The target is a bacterial protein domain with a thioredoxin-like fold, a family that often carries a redox-active pair of cysteines, here C14 and C17.

Target sequence: MTAKRRIEIFSAGCAVCNEVVEQVKSMACPSCDITVLDMHEQSIAARAKVLGIKSLPAVVIDGKLADCCANRGIDESVLRAAGVGSPI

The site is a shallow, mostly greasy patch around C14. Loop residues A12, G13, C14, M39, H40, I53, K54, S55, L56, R72, G73 and I74 surround it, and helix residues A15, V16, C17, E19, V20, Q23 and K49 line its edges. It also offers exposed backbone at A15, V16 and L56, and charges at E19, K49, K54 and R72.

The binder is a nanobody, numbered sequentially along the chain shown rather than by an antibody scheme.

Starting binder sequence: QVQLVESGGGLVQPGGSLRLSCAASGSTDSISITGWYRQAPGEQRESVASMANYGRTAYADSVKGRFTISRDNAKNTVALQMNSLKPEDTAVYYCHAIAWLDGDFHSYWGQGTQVTVSS

This is the structural model for those sequences.
């Protein structure tokens, strides 16, 4: 079990962000490694800037910002297409 | 720059209602999330309700079914309707916004409004 889908959730710790975290966890499979990243930490905010994150909460899958997170918010069909919930 | 001004706090009996309002001004189109936090003496500040710019809302478990967040985009205001208030809801309530400005996320807070629930 050496391969895992890396799912990073950039969160401000607000209620919407917490709900998105739970939604992503409910979609996840055993091959998913979910990390919640706190935007109040400077290193996390700097990483968000490098990734082009302009809206929160944001989901990054295997180092790529999910398409839904640019303008329209979290979309389960987009996350599934990017591999969330698909076993490796 | 974003400025936030709260209003609507006060003293209310258990079971009563209050409506908080937060007026936003400045670069309001850049707000990604707005919402309400509260802090009781000796406690950490906690998110009570928030709304993403695309309209999704969420609530802390302790207030679900009693509190409702809403917004009026024409007036740049966000409101928190608080019903069935309990003594444990006593806190300073803060309006909060996170905005994408000048290549960074910025956090903005109002000065807070006291809500006291006591018989």
């Amino acid at each position: 079990m050496t391969a895992k889908r890396r799912i990073e959730i950039f969160s401000a710790g607000c209620a919407v962000c917490n709900e998105v975290v739970e939604q992503v966890k409910s979609m996840a499979c055993p091959s998913c490694d979910i990390t919640v990243l706190d935007m109040h930490e400077q290193s996390i905010a700097a990483r968000a800037k490098v990734l082009g994150i302009k809206s929160l909460p944001a989901v990054v899958i295997d180092g790529k910002l999910a398409d839904c997170c640019a303008n329209r918010g979290i979309d389960e069909s987009v996350l599934r297409a990017a591999g969330v919930g698909s076993p490796i | 720059q974003v400025q936030l001004v709260e209003s609507g706090g006060g003293l209310v009996q258990p079971g009563g209602s209050l409506r908080l309002s937060c007026a936003a001004s400045g670069s309001t189109d850049s707000i990604s999330i707005t919402g309400w936090y509260r802090q009781a003496p000796g406690e950490q500040r906690e998110s009570v309700a928030s709304m993403a710019n695309y309209g999704r809302t969420a609530y802390a478990d302790s207030v679900k079914g009693r509190f409702t967040i809403s917004r009026d985009n024409a007036k740049n205001t966000v409101a928190l309707q608080m019903n069935s208030l309990k003594p444990e809801d006593t806190a300073v309530y803060y309006c909060h916004a996170i905005a994408w400005l000048d290549g960074d996320f910025h956090s903005y807070w109002g000065q807070g409004t006291q809500v006291t629930v006591s018989s």

In the starting model, binder I33 (CDR1) sits against target C14 and L56, while S32 hydrogen-bonds to the backbone of L56. In CDR2, S50 bonds to the backbone of A15 and V16, R56 pairs with E19, and A58 lies close to the helix. In CDR3, F105 covers M39, I53, K54, S55 and L56. Both the structures and the verdicts below are computed; no affinity has been measured.

The first variant carries I33→M and I98→R. In the current lead, I33 touches target C14 and L56, and I98 in CDR3 rests on A12. The modelled interface deteriorates badly, and the lead stays. Neither new side chain is placed reliably, so contacts can't explain the result; a charged arginine replacing a greasy residue beside A12 is one plausible problem.

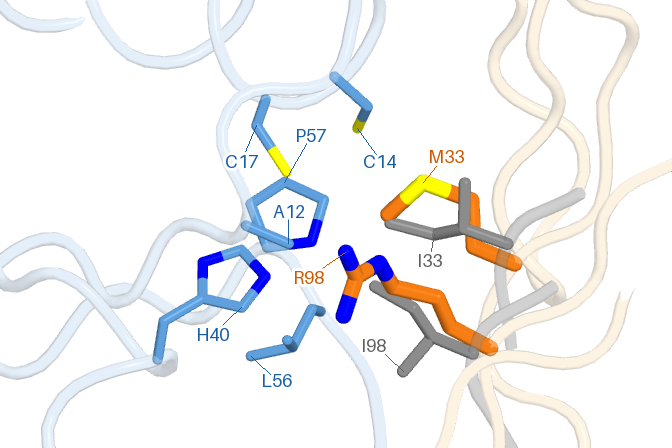
Close-up of I33→M and I98→R, with old side chains gray, new ones orange and target residues, including A12, C14 and L56, blue. The close-ups each come from a single predicted structure, whose polar contacts are dashed; a bond that most other predictions lack is treated as absent in the text.

The next variant pairs A58→Y with I98→L. A58, in CDR2, nestles against target A15, V16 and E19; I98 again rests on A12. Predicted affinity is far lower, so neither edit is kept. The model gives no trustworthy position for either new residue. Tyrosine is much larger than alanine, so crowding at the helix is possible but not shown.

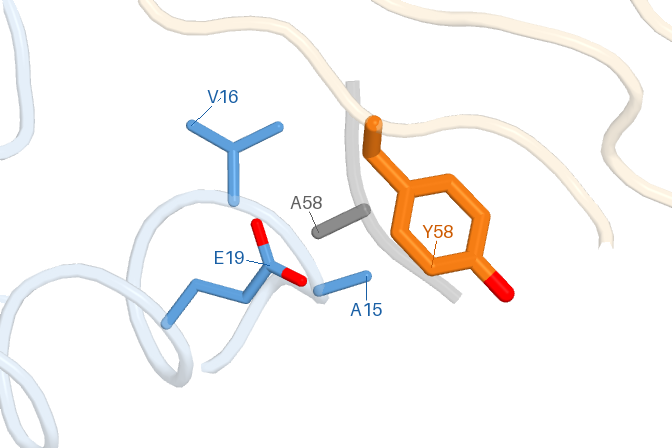
Close-up of A58→Y beside target A15, V16 and E19.

S50→L and Y59→S come together next. S50 touches target C14 and hydrogen-bonds to the backbone of A15 and V16, whereas Y59 only grazes A15. The modelled interface deteriorates, and the lead is unchanged. L50 still meets C14 and A15 but has no polar group to replace the lost hydrogen bonds, a likely cost. S59 makes no lasting contact, and neighbouring S47 loses its contacts with C14 and A15. New contacts from R56 to V20 and from W100 to M39 and A45 don't make up for this.

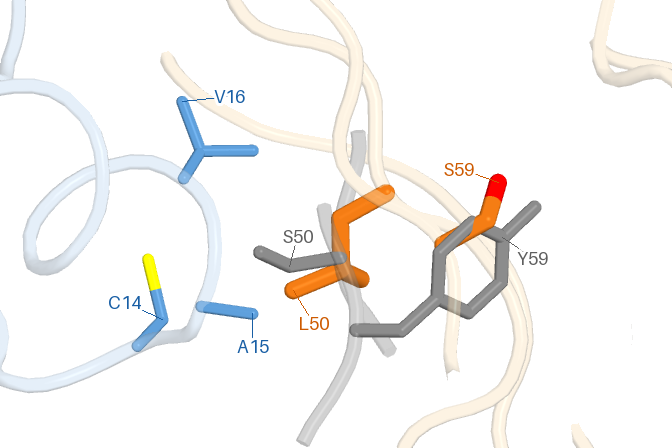
Close-up of S50→L and Y59→S, with target C14, A15 and V16.

Another variant tests S50→Y with T57→L. S50 has the same contacts as before, and T57 lightly brushes target V16 and E19. Predicted affinity is lower, and the lead holds. Y50 lies against C14 and V16 without the backbone hydrogen bonds, and L57 touches no more than T57 did. S47 again loses C14 and A15. The bulk of tyrosine may be what displaces these small polar contacts.

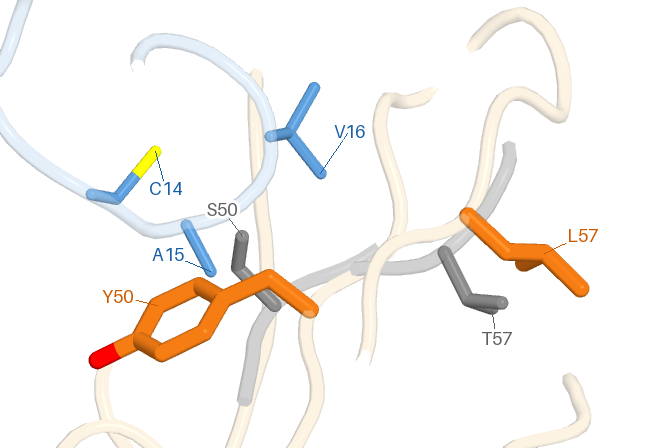
Close-up of S50→Y and T57→L, with target C14, A15 and V16.

I33→T and Y54→L follow. I33 covers target C14 and L56, while Y54 in CDR2 lies over R72 and G73. The modelled interface deteriorates, and both edits are dropped. T33 hydrogen-bonds to the backbone of L56 but no longer covers the greasy surface, and L54 shifts to N71. The likely loss is hydrophobic contact at 33, though the two edits can't be separated.

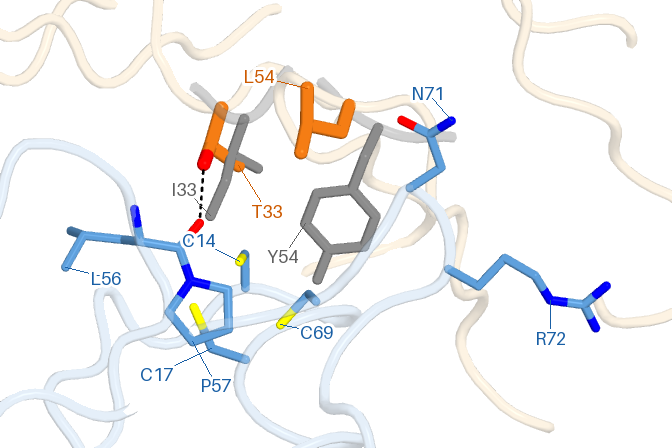
Close-up of I33→T and Y54→L, with target C14, L56, N71 and R72.

In the next variant, I33→L accompanies R56→K. I33 touches target C14 and L56; R56 forms a salt bridge with E19 and a hydrogen bond to Q23. Predicted affinity is about level with the current lead, which therefore stays. L33 keeps both contacts and adds V16, while K56 keeps the salt bridge but not the bond to Q23. Both swaps preserve the character of the original residue, which probably explains the small effect.

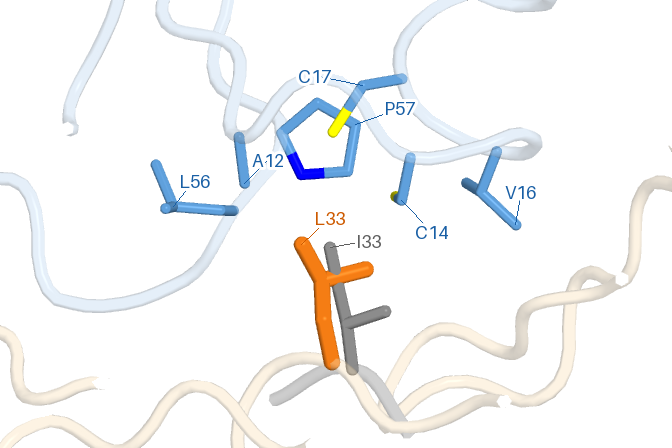
Close-up of I33→L, with target C14, V16 and L56.

I33→V is now combined with S50→L. I33 spans target C14 and L56, and S50 holds the A15 and V16 backbone. The result is a lower predicted affinity, with no change of lead. V33 is shorter and reaches only C14; L50 touches C14 and A15 but gives up the hydrogen bonds. The R56 salt bridge with E19 also disappears, despite new contacts from N53 and Y54 to S55 and from Y54 to N71. Less greasy reach and lost polarity both fit the result.

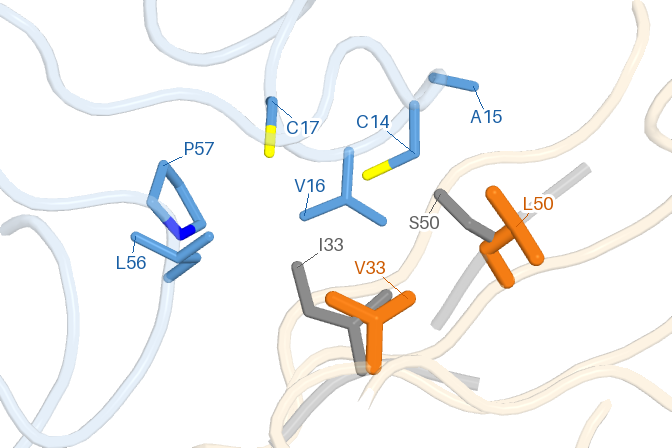
Close-up of I33→V and S50→L, with target C14, A15, V16 and L56.

Two CDR3 edits come next, W100→F and S107→E. W100 lies against target K54, and S107 has no lasting contact. The modelled interface improves, and this variant becomes the current lead, carrying F100 and E107 forward. F100 still covers K54, and E107 gains a hydrogen bond to H40. That new polar contact is a plausible contributor, but the edits were not tested apart.

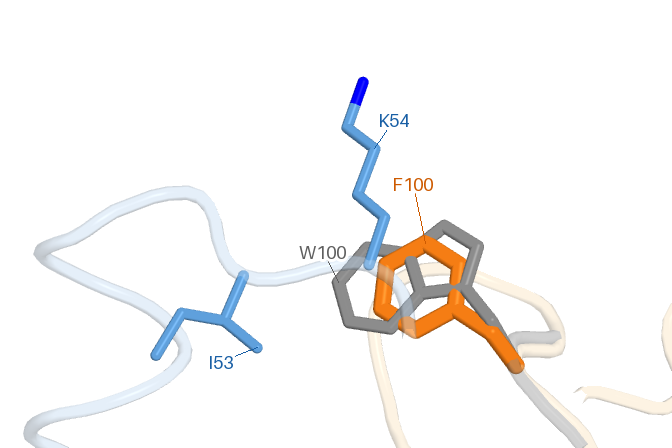
Close-up of W100→F, with target I53 and K54.

On this lead, a variant introduces I33→F and S50→G. I33 sits on target C14 and L56, and S50 bonds to the A15 and V16 backbone. Predicted affinity is lower, so the lead keeps both original residues. F33 meets C14 and V16 but leaves L56, and G50 merely skims A15 and V16. S32 also loses its bond to L56, while R56 gains one to the backbone of I74. Glycine has no side chain to hydrogen-bond, which probably accounts for part of the loss.

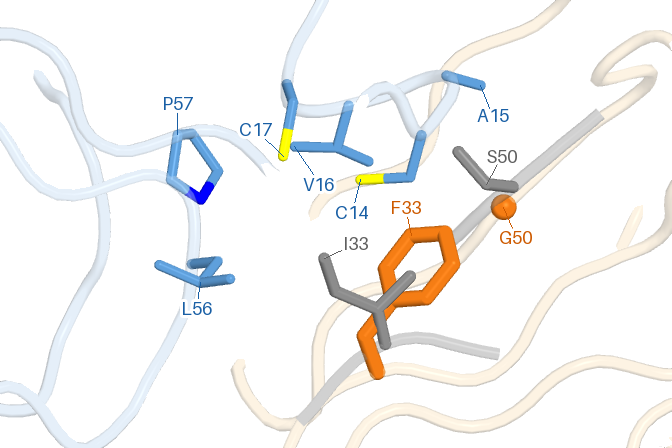
Close-up of I33→F and S50→G, with target C14, A15, V16 and L56.

A58→P is paired with G103→W. A58 touches target A15, V16 and E19, and G103 in CDR3 only skims K49. The modelled interface becomes much worse, and the lead remains. P58 retains all three contacts and W103 gains K49 and K54, so contact at the edited positions is not what is missing. S47 loses C14 and A15, and R56 loses Q23; proline's rigidity may disturb the surrounding loop.

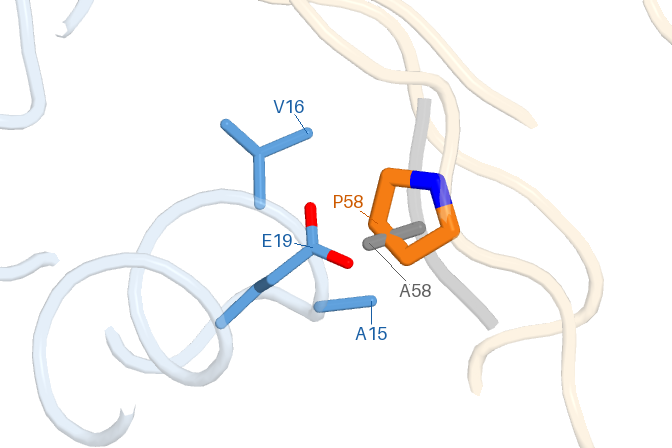
Close-up of A58→P, with target A15, V16 and E19.

G103→P and F105→I are tried together. G103 lightly touches target K49, while F105 covers M39, I53, K54, S55 and L56. Predicted affinity falls far below that of the lead, which stays. P103 touches K49 no more than glycine did, and I105 reaches only M39 and A45. The D104 salt bridge with K49 is lost as well. Isoleucine lacks the broad aromatic face of phenylalanine, a likely part of the problem.

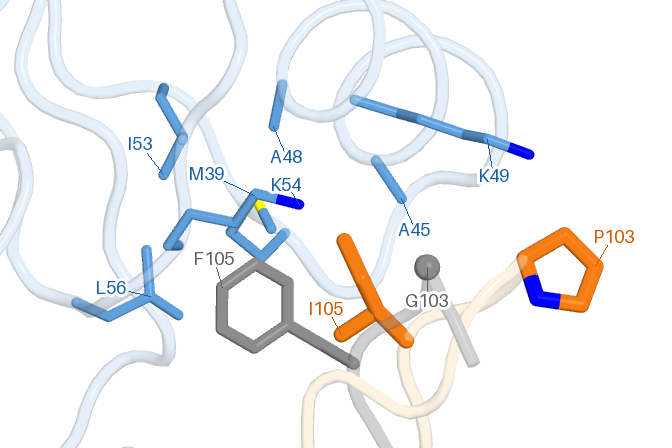
Close-up of G103→P and F105→I, with target M39, A45, K49 and K54.

Next, Y54→D joins A58→Y. Y54 lies over target R72 and G73, and A58 meets A15, V16 and E19. The modelled interface deteriorates sharply, with nothing carried forward. D54 has only a faint contact with G73. Y58 touches the same three residues as alanine, yet R56 loses its salt bridge with E19 and bonds to the I74 backbone instead. The larger ring may be pushing R56 aside.

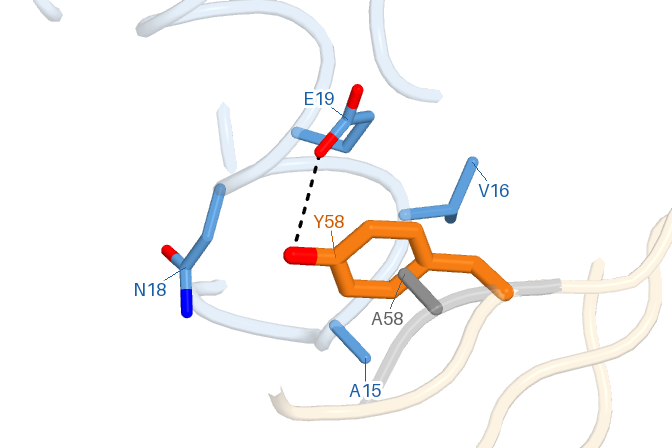
Close-up of A58→Y, with target A15, V16 and E19.

A58→P returns, this time with D104→T. A58 has its usual contacts with target A15, V16 and E19, and D104 forms a salt bridge with K49. Predicted affinity is again far lower, and the lead is unaltered. P58 keeps its neighbours, but T104 makes no steady contact; S47 loses C14 and R56 loses Q23. Threonine has no charge to pair with K49, a probable cost alongside any effect of proline.

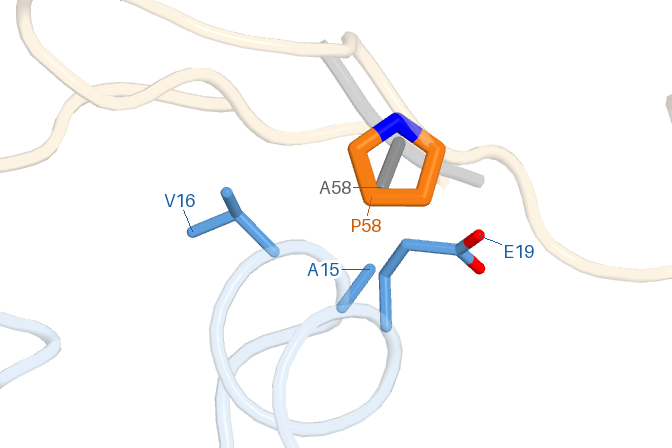
Close-up of A58→P, with target A15, V16 and E19.

Y59→D and F105→W make up another variant. Y59 just grazes target A15, and F105 covers M39, I53, K54, S55 and L56. No clear change in predicted affinity appears, so the lead stays. D59 grazes A15 as before, and W105 covers the same five residues. A second large aromatic seems able to do the same job at 105.

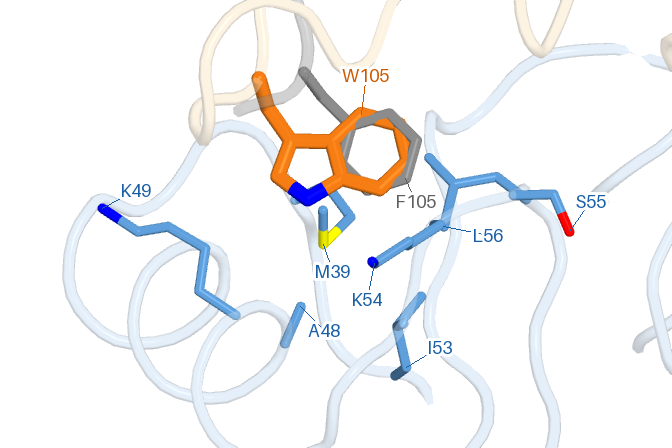
Close-up of F105→W, with target M39, I53, K54, S55 and L56.

Y54→D is now combined with F105→H. Y54 rests on target R72 and G73; F105 has the same broad coverage. The modelled interface deteriorates, and both edits are left behind. D54 touches R72 and bonds to the backbone of G73, but H105 reaches only M39. Histidine is smaller and more polar than phenylalanine, which suits this greasy surface less well.

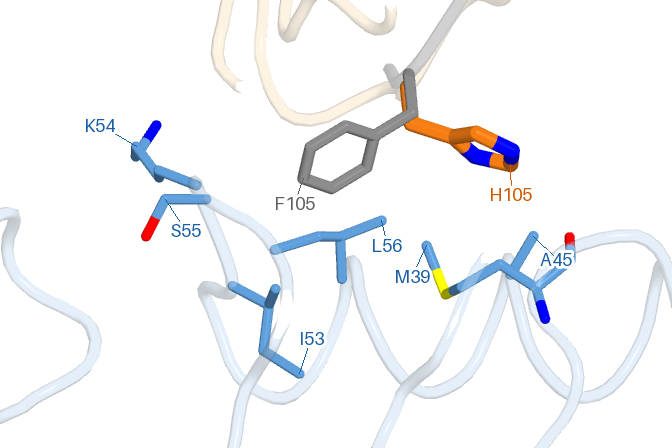
Close-up of F105→H, with target M39, I53, K54 and L56.

D104→Y and E107→N alter two polar contacts, the salt bridge from D104 to target K49 and the hydrogen bond from E107 to H40. Predicted affinity is lower, and the lead persists. Y104 still hydrogen-bonds to K49, but N107 has only slight contact with H40. Tyrosine's lack of negative charge probably weakens the pairing with lysine.

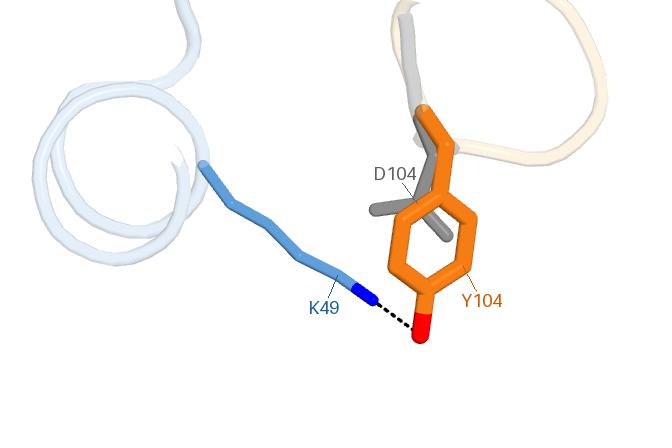
Close-up of D104→Y, with target K49.

In the variant with I33→W and I98→L, I33 starts on target C14 and L56, and I98 has slight contact with A12 and L56. The modelled interface is much worse, so the lead stands. W33 touches A12 and C14, and L98 settles on L56. S32 loses its bond to L56, and S50 loses the one to A15. Tryptophan is probably too bulky to leave those neighbours in place.

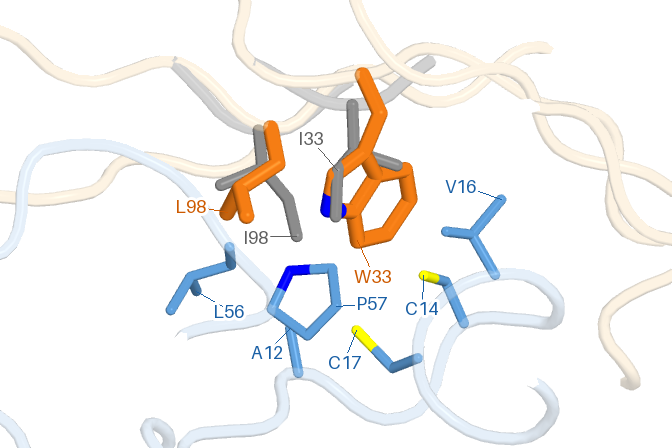
Close-up of I33→W and I98→L, with target A12, C14 and L56.

Y54→I and R56→L come as a pair. Y54 lies over target R72 and G73, while R56 pairs with E19 and bonds to Q23. Predicted affinity is about the same, and the lead is retained. I54 touches N71 and R72, L56 moves onto V16, and S47 gains contact with A15. New greasy contact may offset the lost charge pairing.

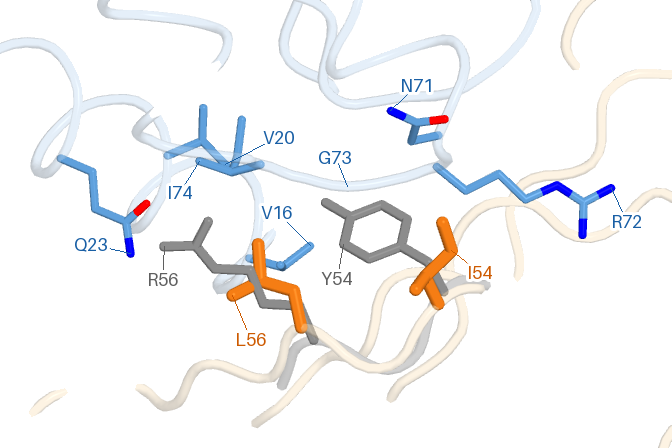
Close-up of Y54→I and R56→L, with target V16, Q23, N71 and R72.

S32→D is joined by E107→Y. S32 hydrogen-bonds to the backbone of target L56, and E107 to H40. Here the modelled interface improves, and D32 and Y107 enter the lead. D32 keeps the L56 bond and adds contact with S55, while Y107 lies against H40. An aromatic ring suits histidine, a plausible gain, though the share of each edit is unknown.

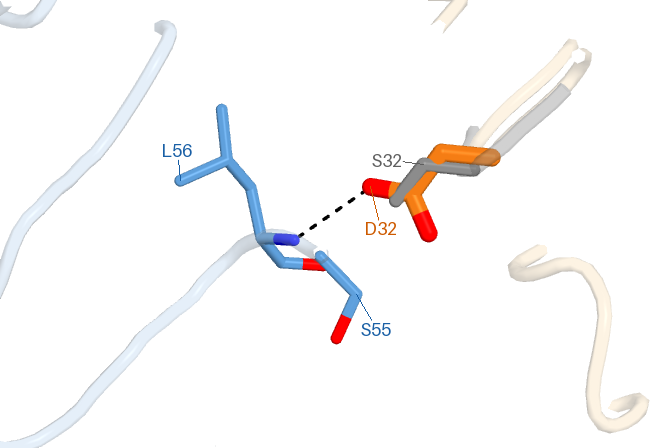
Close-up of S32→D, with target S55 and L56.

This variant is the overall best. It differs from the start by S32→D, W100→F and S107→Y, and its predicted affinity is far higher.

Final binder sequence: QVQLVESGGGLVQPGGSLRLSCAASGSTDSIDITGWYRQAPGEQRESVASMANYGRTAYADSVKGRFTISRDNAKNTVALQMNSLKPEDTAVYYCHAIAFLDGDFHYYWGQGTQVTVSS

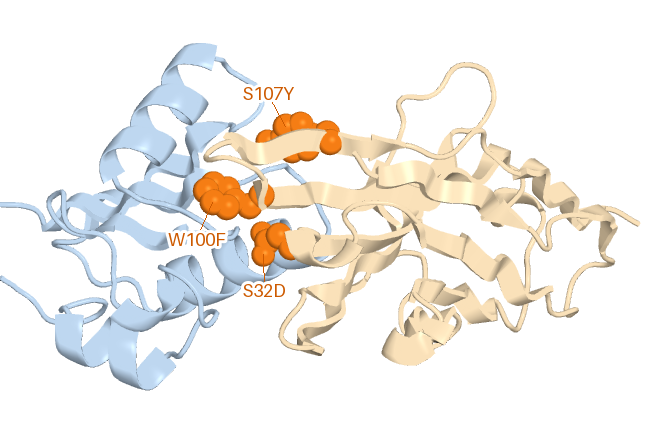
The whole final complex, target pale blue and binder pale orange, with S32→D, W100→F and S107→Y as orange spheres.

The predictions favor a binder that covers the greasy patch and holds the backbone around it. At 33, a mid-sized branched aliphatic fits C14 and L56: isoleucine stays and leucine is tolerated, while variants with smaller, aromatic or methionine replacements all do worse, always alongside a second edit. At 50, serine's small polar side chain suits the A15 and V16 backbone; every variant with leucine, tyrosine or glycine there loses ground. Position 58 favors alanine, since both tyrosine and proline appear only in variants that fall far behind, even where contacts survive.

Position 105 wants a large aromatic, phenylalanine or tryptophan, across M39 to L56. Aspartate at 104 suits K49. At 107, contact with H40 seems useful, through glutamate or, in the best design, tyrosine; at 32, aspartate keeps the L56 bond. Phenylalanine at 100 is compatible with K54. Positions 54 and 56 look more forgiving, although aspartate at 54 appears only in weaker variants. The things to avoid are bulk at 50 and 58, lost charge at 104 and a small or polar residue at 105. Because edits came in pairs, these remain leanings rather than isolated effects.